Student: The target is a bacterial CCA-adding enzyme C-terminal domain-containing protein, with this sequence: MRLSGDLRDYLMKLTRLHLRPIALAGEGVTDSAVRRLMREAGEDVDDLMILCRADITTKQVARQARYMANFERVEVLMADVMVRDEMRAFQSPVRGDEIMAVCGIEPGPVVGRLKTAIEEAILEGQIENTHAAALAYLHEIKDGIINAGD

The starting design is a 94-residue minibinder: SNFAQMMSKIIELLEKIENGEMTIEEVVEELKKRPLLLQFFKRLMERGGIFLFMKHFMKKMKGESPEVIKKAKRYQKKMKKIYKLIKKQEAENQ

A model of the two together, with the target as the first chain:
């Protein structure tokens, strides 16, 4: 029976990468090293980490504990990178300086409230994530939020 | 993407709570079996994950109806309960 192309690629990827997380943990982990590993592992990063954790074997309790502690640090940094990258990639289609110009207002908490309202409308699906939709929405809400101020 | 895959796994667990198939406590124990997913969930909750959850959930449901929004809010409450229990258990182990 012949393996499918996808299954063969999966198995070859995991075999190629399965020692990398342990090696990474032994050298002092950095964001860039973690990002490279995550990029190479792609969709299979969780499976890779489960495989690596299962492979940890040592005859000494202290060595096993050290490997597991280092492994946990790699897992924490991977999770942190995933969330930070997604937050950075999320950008409001209307920037704060544009809100100030459109609304004729100075920097301050009201600008932040307008930006947050636009972001929430996009995330809840009230408007599209486009500059045109966000700008139209800004015009709809600006007087209410500016006048409620403080 | 790694983020989208992890978020989908979180949503599956929340659906099991919603359907009565698992309790909050059982989901916490399941997360402990998947250390990367556990760490992803913790970082999500600590770094503004309500926004990111809503973005992903709306995309998965292909809709923004009042019913989908209400469901998303119920899931957010479950996420907060899960996170609270995780933090309580970690404090007890110190």
């Amino acid at each position: 029976m012949r393996l499918s192309g996808d299954l063969r690629d999966y198995l070859m990827k995991l075999t190629r990468l399965h020692l990398r997380p342990i090696a990474l943990a032994g050298e002092g982990v950095t964001d860039s090293a973690v990002r490279r590993l995550m990029r190479e592992a792609g969709e299979d990063v969780d499976d890779l980490m489960i495989l690596c954790r299962a492979d940890i074997t040592t005859k000494q309790v202290a060595r096993q504990a050290r490997y597991m502690a280092n492994f946990e640090r790699v897992e924490v940094l991977m999770a942190d990178v995933m969330v930070r990258d997604e937050m950075r990639a999320f950008q409001s289609p209307v920037r704060g300086d544009e809100i100030m110009a459109v609304c004729g207002i100075e920097p301050g908490p009201v600008v932040g409230r307008l930006k947050t309202a636009i972001e929430e409308a996009i995330l809840e699906g009230q408007i599209e994530n486009t500059h045109a939709a966000a700008l139209a929405y800004l015009h709809e809400i600006k007087d209410g939020i500016i006048n409620a101020g403080d | 993407s790694n983020f989208a895959q992890m978020m989908s796994k979180i949503i599956e667990l929340l659906e099991k709570i919603e359907n009565g198939e698992m309790t909050i406590e059982e989901v916490v124990e399941e997360l402990k079996k998947r250390p990367l997913l556990l760490q992803f969930f913790k970082r999500l909750m600590e770094r503004g994950g309500i926004f990111l959850f809503m973005k992903h959930f709306m995309k998965k449901m292909k809709g923004e109806s009042p019913e989908v929004i209400k469901k998303a809010k119920r899931y957010q409450k479950k996420m907060k309960k899960i996170y609270k229990l995780i933090k309580k258990q970690e404090a007890e182990n110190q």

Where does it sit?

Tutor: The structures and binding outcomes here are computational estimates, and none has been measured. The binder's helices 1, 3 and 4 lie against a mostly helical surface, where the target's nonpolar Met78, Met82, Val83 and Met87 sit among its acidic Asp46, Asp80 and Glu86. Binder Leu36 and Phe40 cover nonpolar parts, while binder Lys9, Arg47 and Lys55 form salt bridges to those acids.

Student: With that design as the parent, characterise the effect of the binder mutations F40D, R43K, F51Y and E64R.

Tutor: Very unfavourable: predicted binding suffers greatly, and the candidate cannot be placed reliably. In the parent, Phe40 rests on target Met82 and Val83, and Phe51 on target Glu119 and Leu123. Burying an aspartate against the first pair is plausibly costly, though any of the four mutations could contribute.

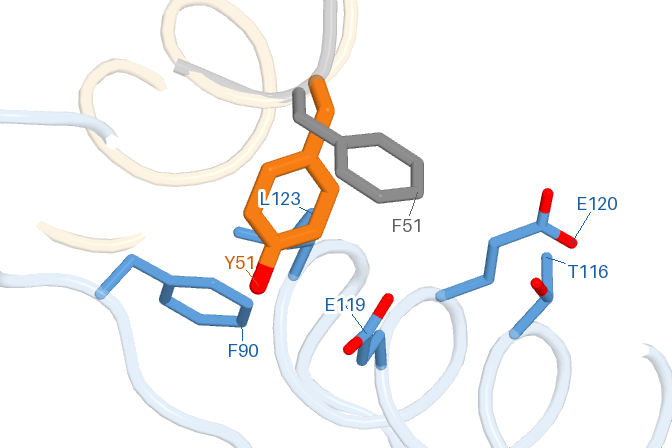
F51Y laid onto the parent's pose near target Glu119 and Leu123, with the old side chain gray, the new one orange and target residues blue. Only one of the repeated predictions is pictured each time, with dashes for its possible hydrogen bonds; the text counts only contacts that most of the models share.

Student: How do F3M, M6R, F40E and R43K affect recognition of the target?

Tutor: Predicted recognition suffers badly, leaving no dependable pose. The parent's Met6 and Phe40 both touch target Met82, so this candidate may fail by putting two charges around a nonpolar side chain.

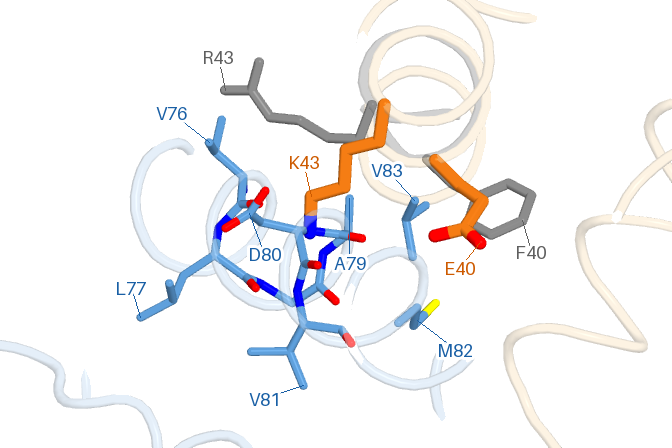
R43K and F40E laid onto the parent's pose, beside target Ala79, Asp80, Met82 and Val83.

Student: Give a verdict on N2F, Q39N and K55A: tighter, looser or the same?

Tutor: Much looser, by prediction, with the placement uncertain. Phenylalanine cannot reproduce a side-chain hydrogen bond from binder Asn2 to the backbone of target Met38, and alanine cannot keep binder Lys55's salt bridge to target Glu86. Either loss could matter.

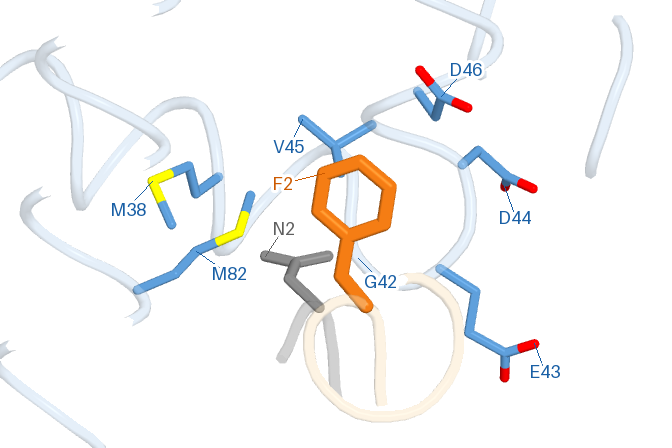
N2F overlaid on the parent's pose near target Met38, Gly42 and Met82.

Student: What is the effect of Q5M, L36H and F51Y?

Tutor: Strongly unfavourable for modelled binding, and no trustworthy pose emerges. The parent's Leu36 nestles among target Val45, Met49, Glu75, Met78 and Met82. A flat, polar histidine probably suits that largely oily hollow poorly.

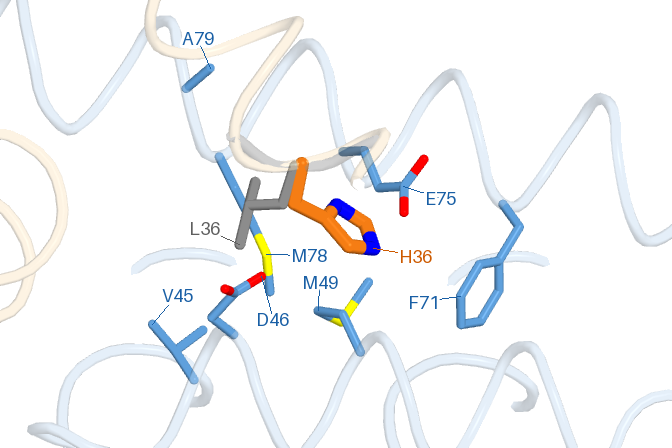
L36H overlaid on the parent's pose among target Val45, Met49, Glu75 and Met78.

Student: Help me understand recognition with F3Y, M6A, L52Q and K55R.

Tutor: It is predicted to suffer severely, and the new contacts cannot be read with confidence. The parent's Phe3, Leu52 and Lys55 all meet target Glu86, and its Met6 covers target Met82. Shrinking the methionine and making the leucine polar may remove too much packing.

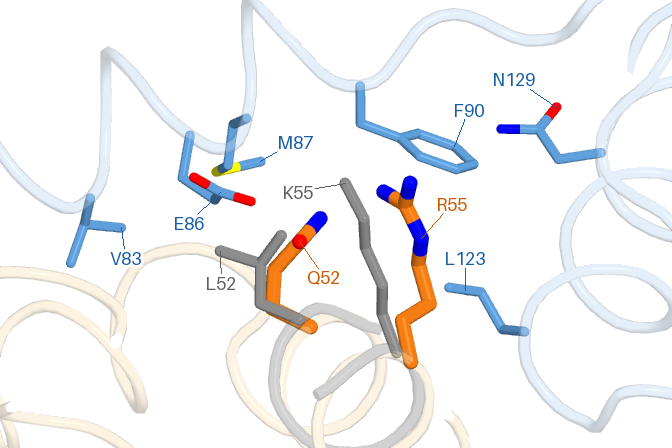
L52Q and K55R laid onto the parent's pose near target Glu86, Met87 and Phe90.

Student: Tighter, looser or the same for Q39M, R43E and M58V?

Tutor: About the same in predicted binding, so the parent stays. Binder Met39 keeps the contact with target Val76 and adds Ala79. Binder Glu43 gains target Val83 but brings a negative charge close to Asp80, so gains and repulsion may cancel. M58V gives up only a glancing contact with target Leu123.

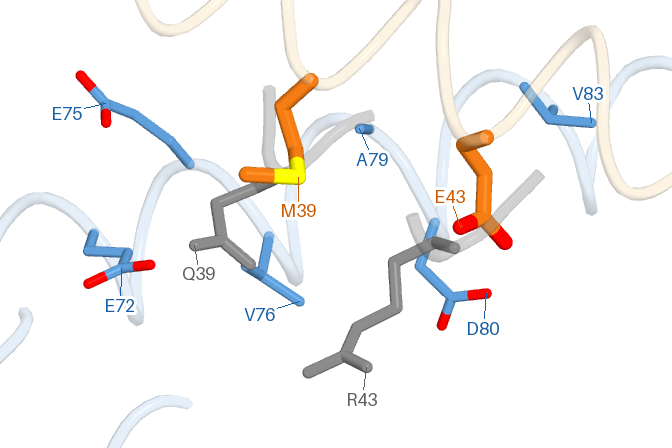
R43E and Q39M beside target Val76, Ala79, Asp80 and Val83.

Student: Characterise F3Y, R43F and M54W.

Tutor: Very unfavourable in the predictions, with no settled pose. The parent's Arg43 lies along target Ala79 and Asp80, and its Met54 just brushes target Leu123. Rigid rings may fit badly where those flexible chains sit.

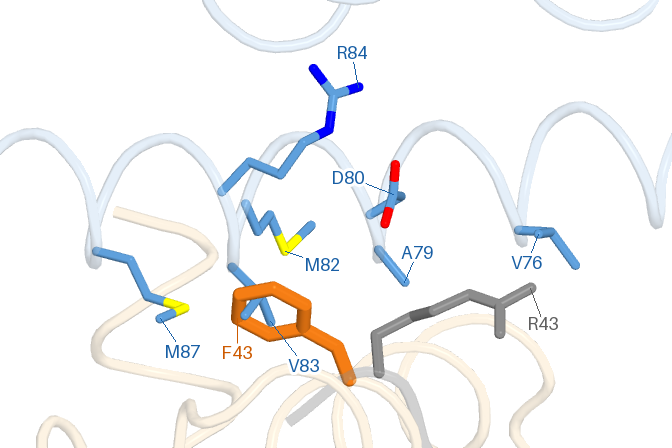
R43F overlaid on the parent's pose near target Ala79, Asp80 and Val83.

Student: How is recognition with F3H, F40L and R47K?

Tutor: Predicted recognition falls sharply, and the binder has no reliable position. Leucine keeps position 40 nonpolar but may cover target Met82 and Val83 less fully. Lysine keeps binder Arg47's charge but may not reach target Asp80 as well. The more polar histidine at position 3 could equally be responsible.

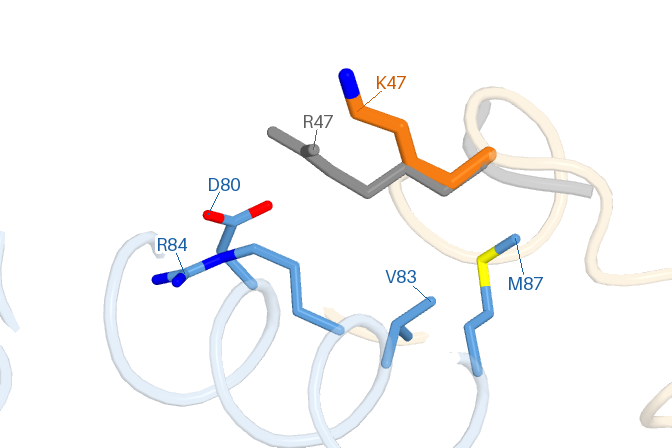
R47K laid onto the parent's pose beside target Asp80, Val83 and Arg84.

Student: Your verdict on F3Y, R47L and L52I?

Tutor: Far looser as modelled, without a credible pose. Leucine cannot form binder Arg47's salt bridge to target Asp80, and isoleucine changes the shape presented to target Glu86 and Met87. F3Y has now appeared in three poor candidates, though never alone.

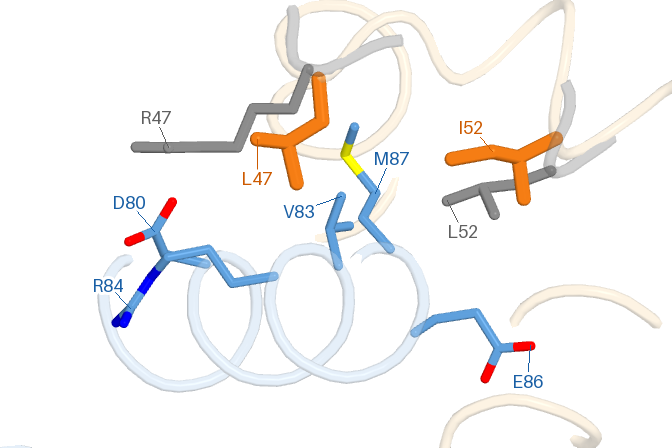
R47L and L52I overlaid on the parent's pose near target Asp80, Glu86 and Met87.

Student: What effect do R47Q, G48V and M58R have?

Tutor: Very favourable: predicted binding improves greatly, and this candidate becomes the parent. Binder Gln47 stays against target Val83, losing the bridge to Asp80 but also the like-charge encounter with Arg84. Binder Val48 reaches target Met87, where glycine made no lasting contact, while binder Arg58 has no regular partner. Less repulsion and more nonpolar packing are both plausible reasons.

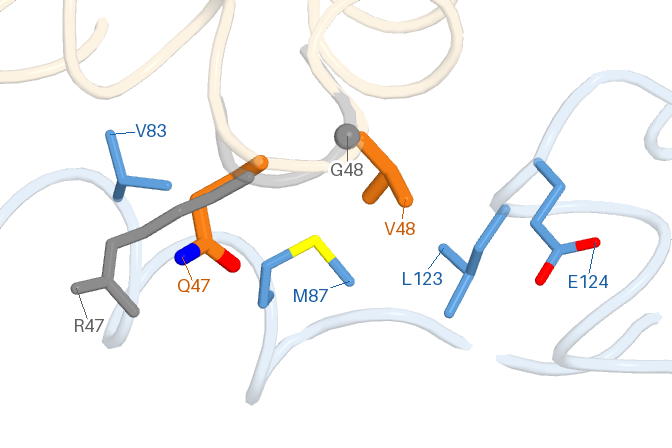
R47Q and G48V near target Val83, Met87 and Leu123, with the old binder laid onto the new pose.

Student: How do Q5N, L37K and K73R bear on recognition?

Tutor: Predicted recognition looks essentially the same, and the parent is kept. Binder Asn5 still touches target Glu43 but lacks glutamine's hydrogen bond, and position 73 stays off the interface. Binder Lys37 only grazes target Asp46, which loses its bridge to binder Lys9. A new bridge from binder Arg34 to target Asp47 may compensate.

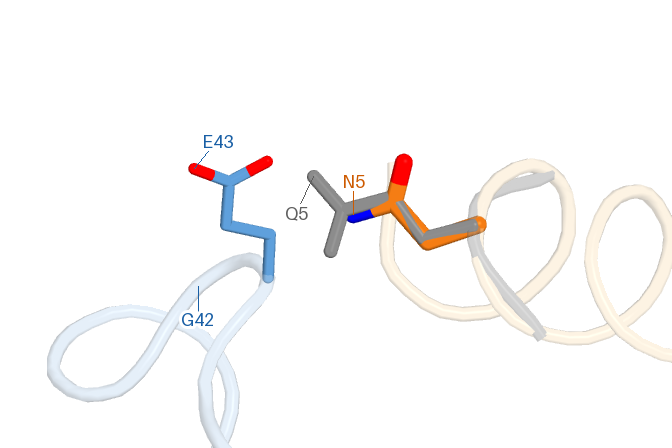
Q5N beside target Gly42 and Glu43.

Student: Tighter, looser or the same with Q5N, Q39S and F51P?

Tutor: Tighter, by prediction, and all three carry forward. Binder Pro51 retains phenylalanine's contacts with target Ile122 and Leu123, drops Phe90, and makes a backbone hydrogen bond to target Asn129. Binder Met54 and Arg58 also engage Asn129, suggesting that the compact proline lets helix 4 settle against that loop. The other two mutations trim contacts with target Glu43 and Val76, and their share is unknown.

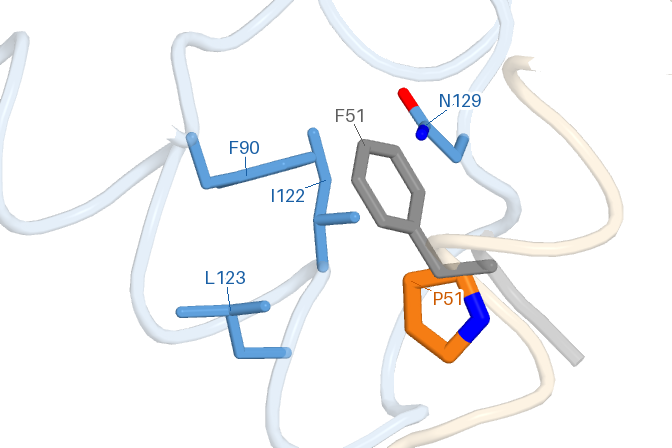
F51P among target Phe90, Ile122, Leu123 and Asn129.

Student: Characterise P35S, L36M, F40Q and E64I.

Tutor: Very unfavourable: predicted binding falls far below the parent's. Binder Ser35 gains hydrogen bonds to target Arg53 and Glu75, but binder Met36 loses target Val45 and Met82, and binder Gln40 loses target Val83. Binder Ile64 touches target Glu128 in place of glutamate's hydrogen bonds to the backbone of target His131 and Ala132. The new bonds probably cannot make up for thinner nonpolar packing and that lost anchor.

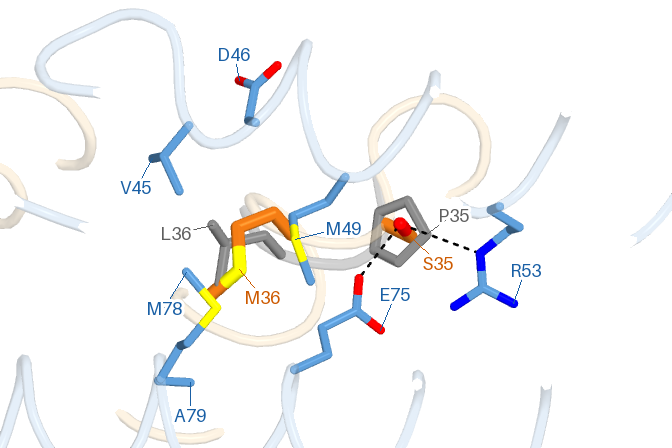
L36M and P35S among target Val45, Met49, Arg53, Glu75 and Met78.

Student: What happens to recognition with L44Y, Q47F and P51A?

Tutor: Computed recognition drops steeply and the binder shifts. Its Phe47 meets target Val45, whereas glutamine met Val83, and neither its Tyr44 nor its Ala51 holds a contact. Binder Val48 also leaves target Met87 and Leu123. The added rings may not fit the original arrangement, or the proline may be needed to hold it.

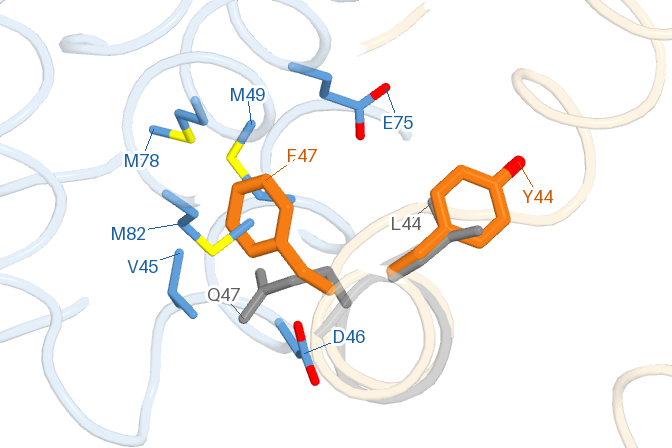
Q47F and L44Y with target Val45, Met49 and Met78, the old binder laid onto the new pose.

Student: Give a verdict on L37K, M54Q, K55Q and R58I.

Tutor: Tighter as modelled, making this the parent. Binder Gln54 hydrogen-bonds to target Glu128 and the Asn129 backbone, where methionine only packed. Binder Gln55 replaces the salt bridge to target Glu86 with a hydrogen bond and touches Phe90. Binder Ile58 gives up target Asn129 but keeps Thr130, and binder Lys37 lies against target Asp46. The new amide hydrogen bonds may outweigh the losses, which include binder Lys9's salt bridge.

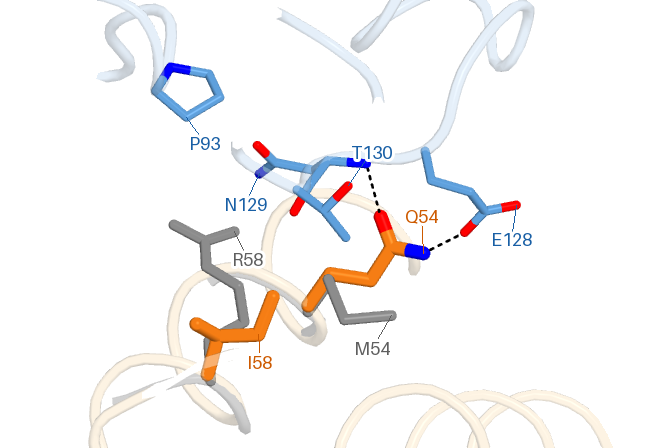
R58I and M54Q beside target Glu128, Asn129 and Thr130.

Student: What is the effect of N2L, N5L, R34K and S39T?

Tutor: Strongly unfavourable in the predictions, with no convincing placement. The parent's Asn2 hydrogen-bonds to the backbone of target Met38 and Gly42, which a leucine side chain cannot do. Its Arg34 bridges both target Asp46 and Asp47, and lysine may span that pair less well.

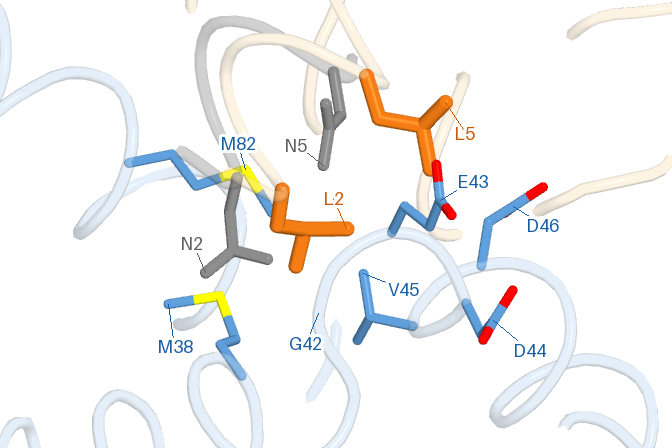
N2L and N5L laid onto the parent's pose near target Met38, Gly42 and Glu43.

Student: How well is the target recognised with K9N, P35N and Q47E?

Tutor: Modelled recognition suffers greatly and the pose moves. Binder position 35 loses target Arg53, and position 47 loses target Val83 and Met87, while position 9 has no stable contact either way. Glutamate may be repelled by target Asp80, and removing the proline may loosen the start of helix 3.

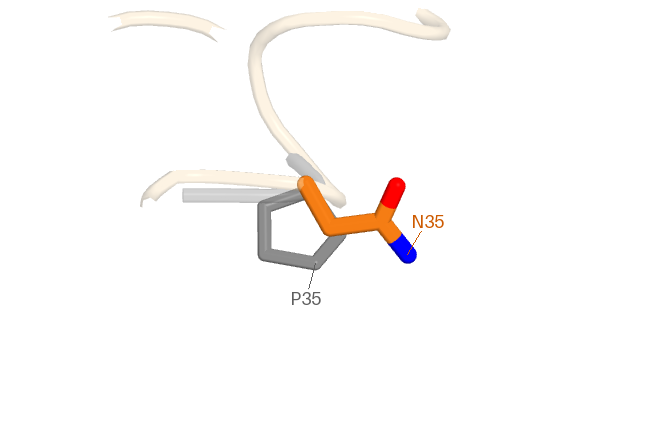
P35N with the old binder laid onto the new pose and no target residue near enough to draw.

Student: Which design comes out best overall?

Tutor: The candidate carrying Q5N, L37K, Q39S, R47Q, G48V, F51P, M54Q, K55Q and M58I relative to the start, which it far surpasses in predicted binding. Its modelled interface is confident, and its sequence is: SNFANMMSKIIELLEKIENGEMTIEEVVEELKKRPLKLSFFKRLMEQVGIPLFQQHFIKKMKGESPEVIKKAKRYQKKMKKIYKLIKKQEAENQ

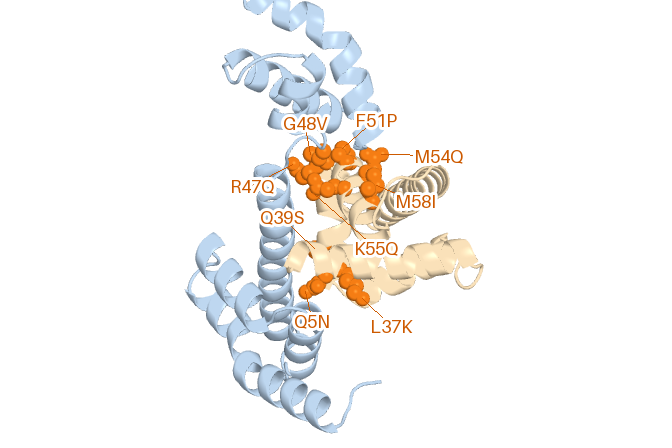
The whole final complex, with the target pale blue, the binder pale orange and side chains that differ from the start as orange spheres.

Student: So what does this target want from a binder?

Tutor: The predictions favour a nonpolar centre, with binder Phe3, Met6, Leu36 and Phe40 over the target's Met82 and Val83 region, extended by compact Val48 and Pro51 onto target Met87, Ile122 and Leu123. Around it they favour neutral amides on the binder: Asn2 for the target backbone, Gln47 beside target Val83, Gln54 for target Glu128 and Asn129, and Gln55 for target Glu86. Binder Arg34 and Arg43 pair with target aspartates, although an earlier parent tolerates glutamate at 43.

They disfavour candidates that put polar or charged side chains in the centre, nonpolar ones at binder position 2, or bulky rings at 43, 44 and 47. Even mild replacements of binder Phe3, Leu36 or Phe40 appear only in poor candidates. Because the mutations always come in groups, each of these preferences remains an inference.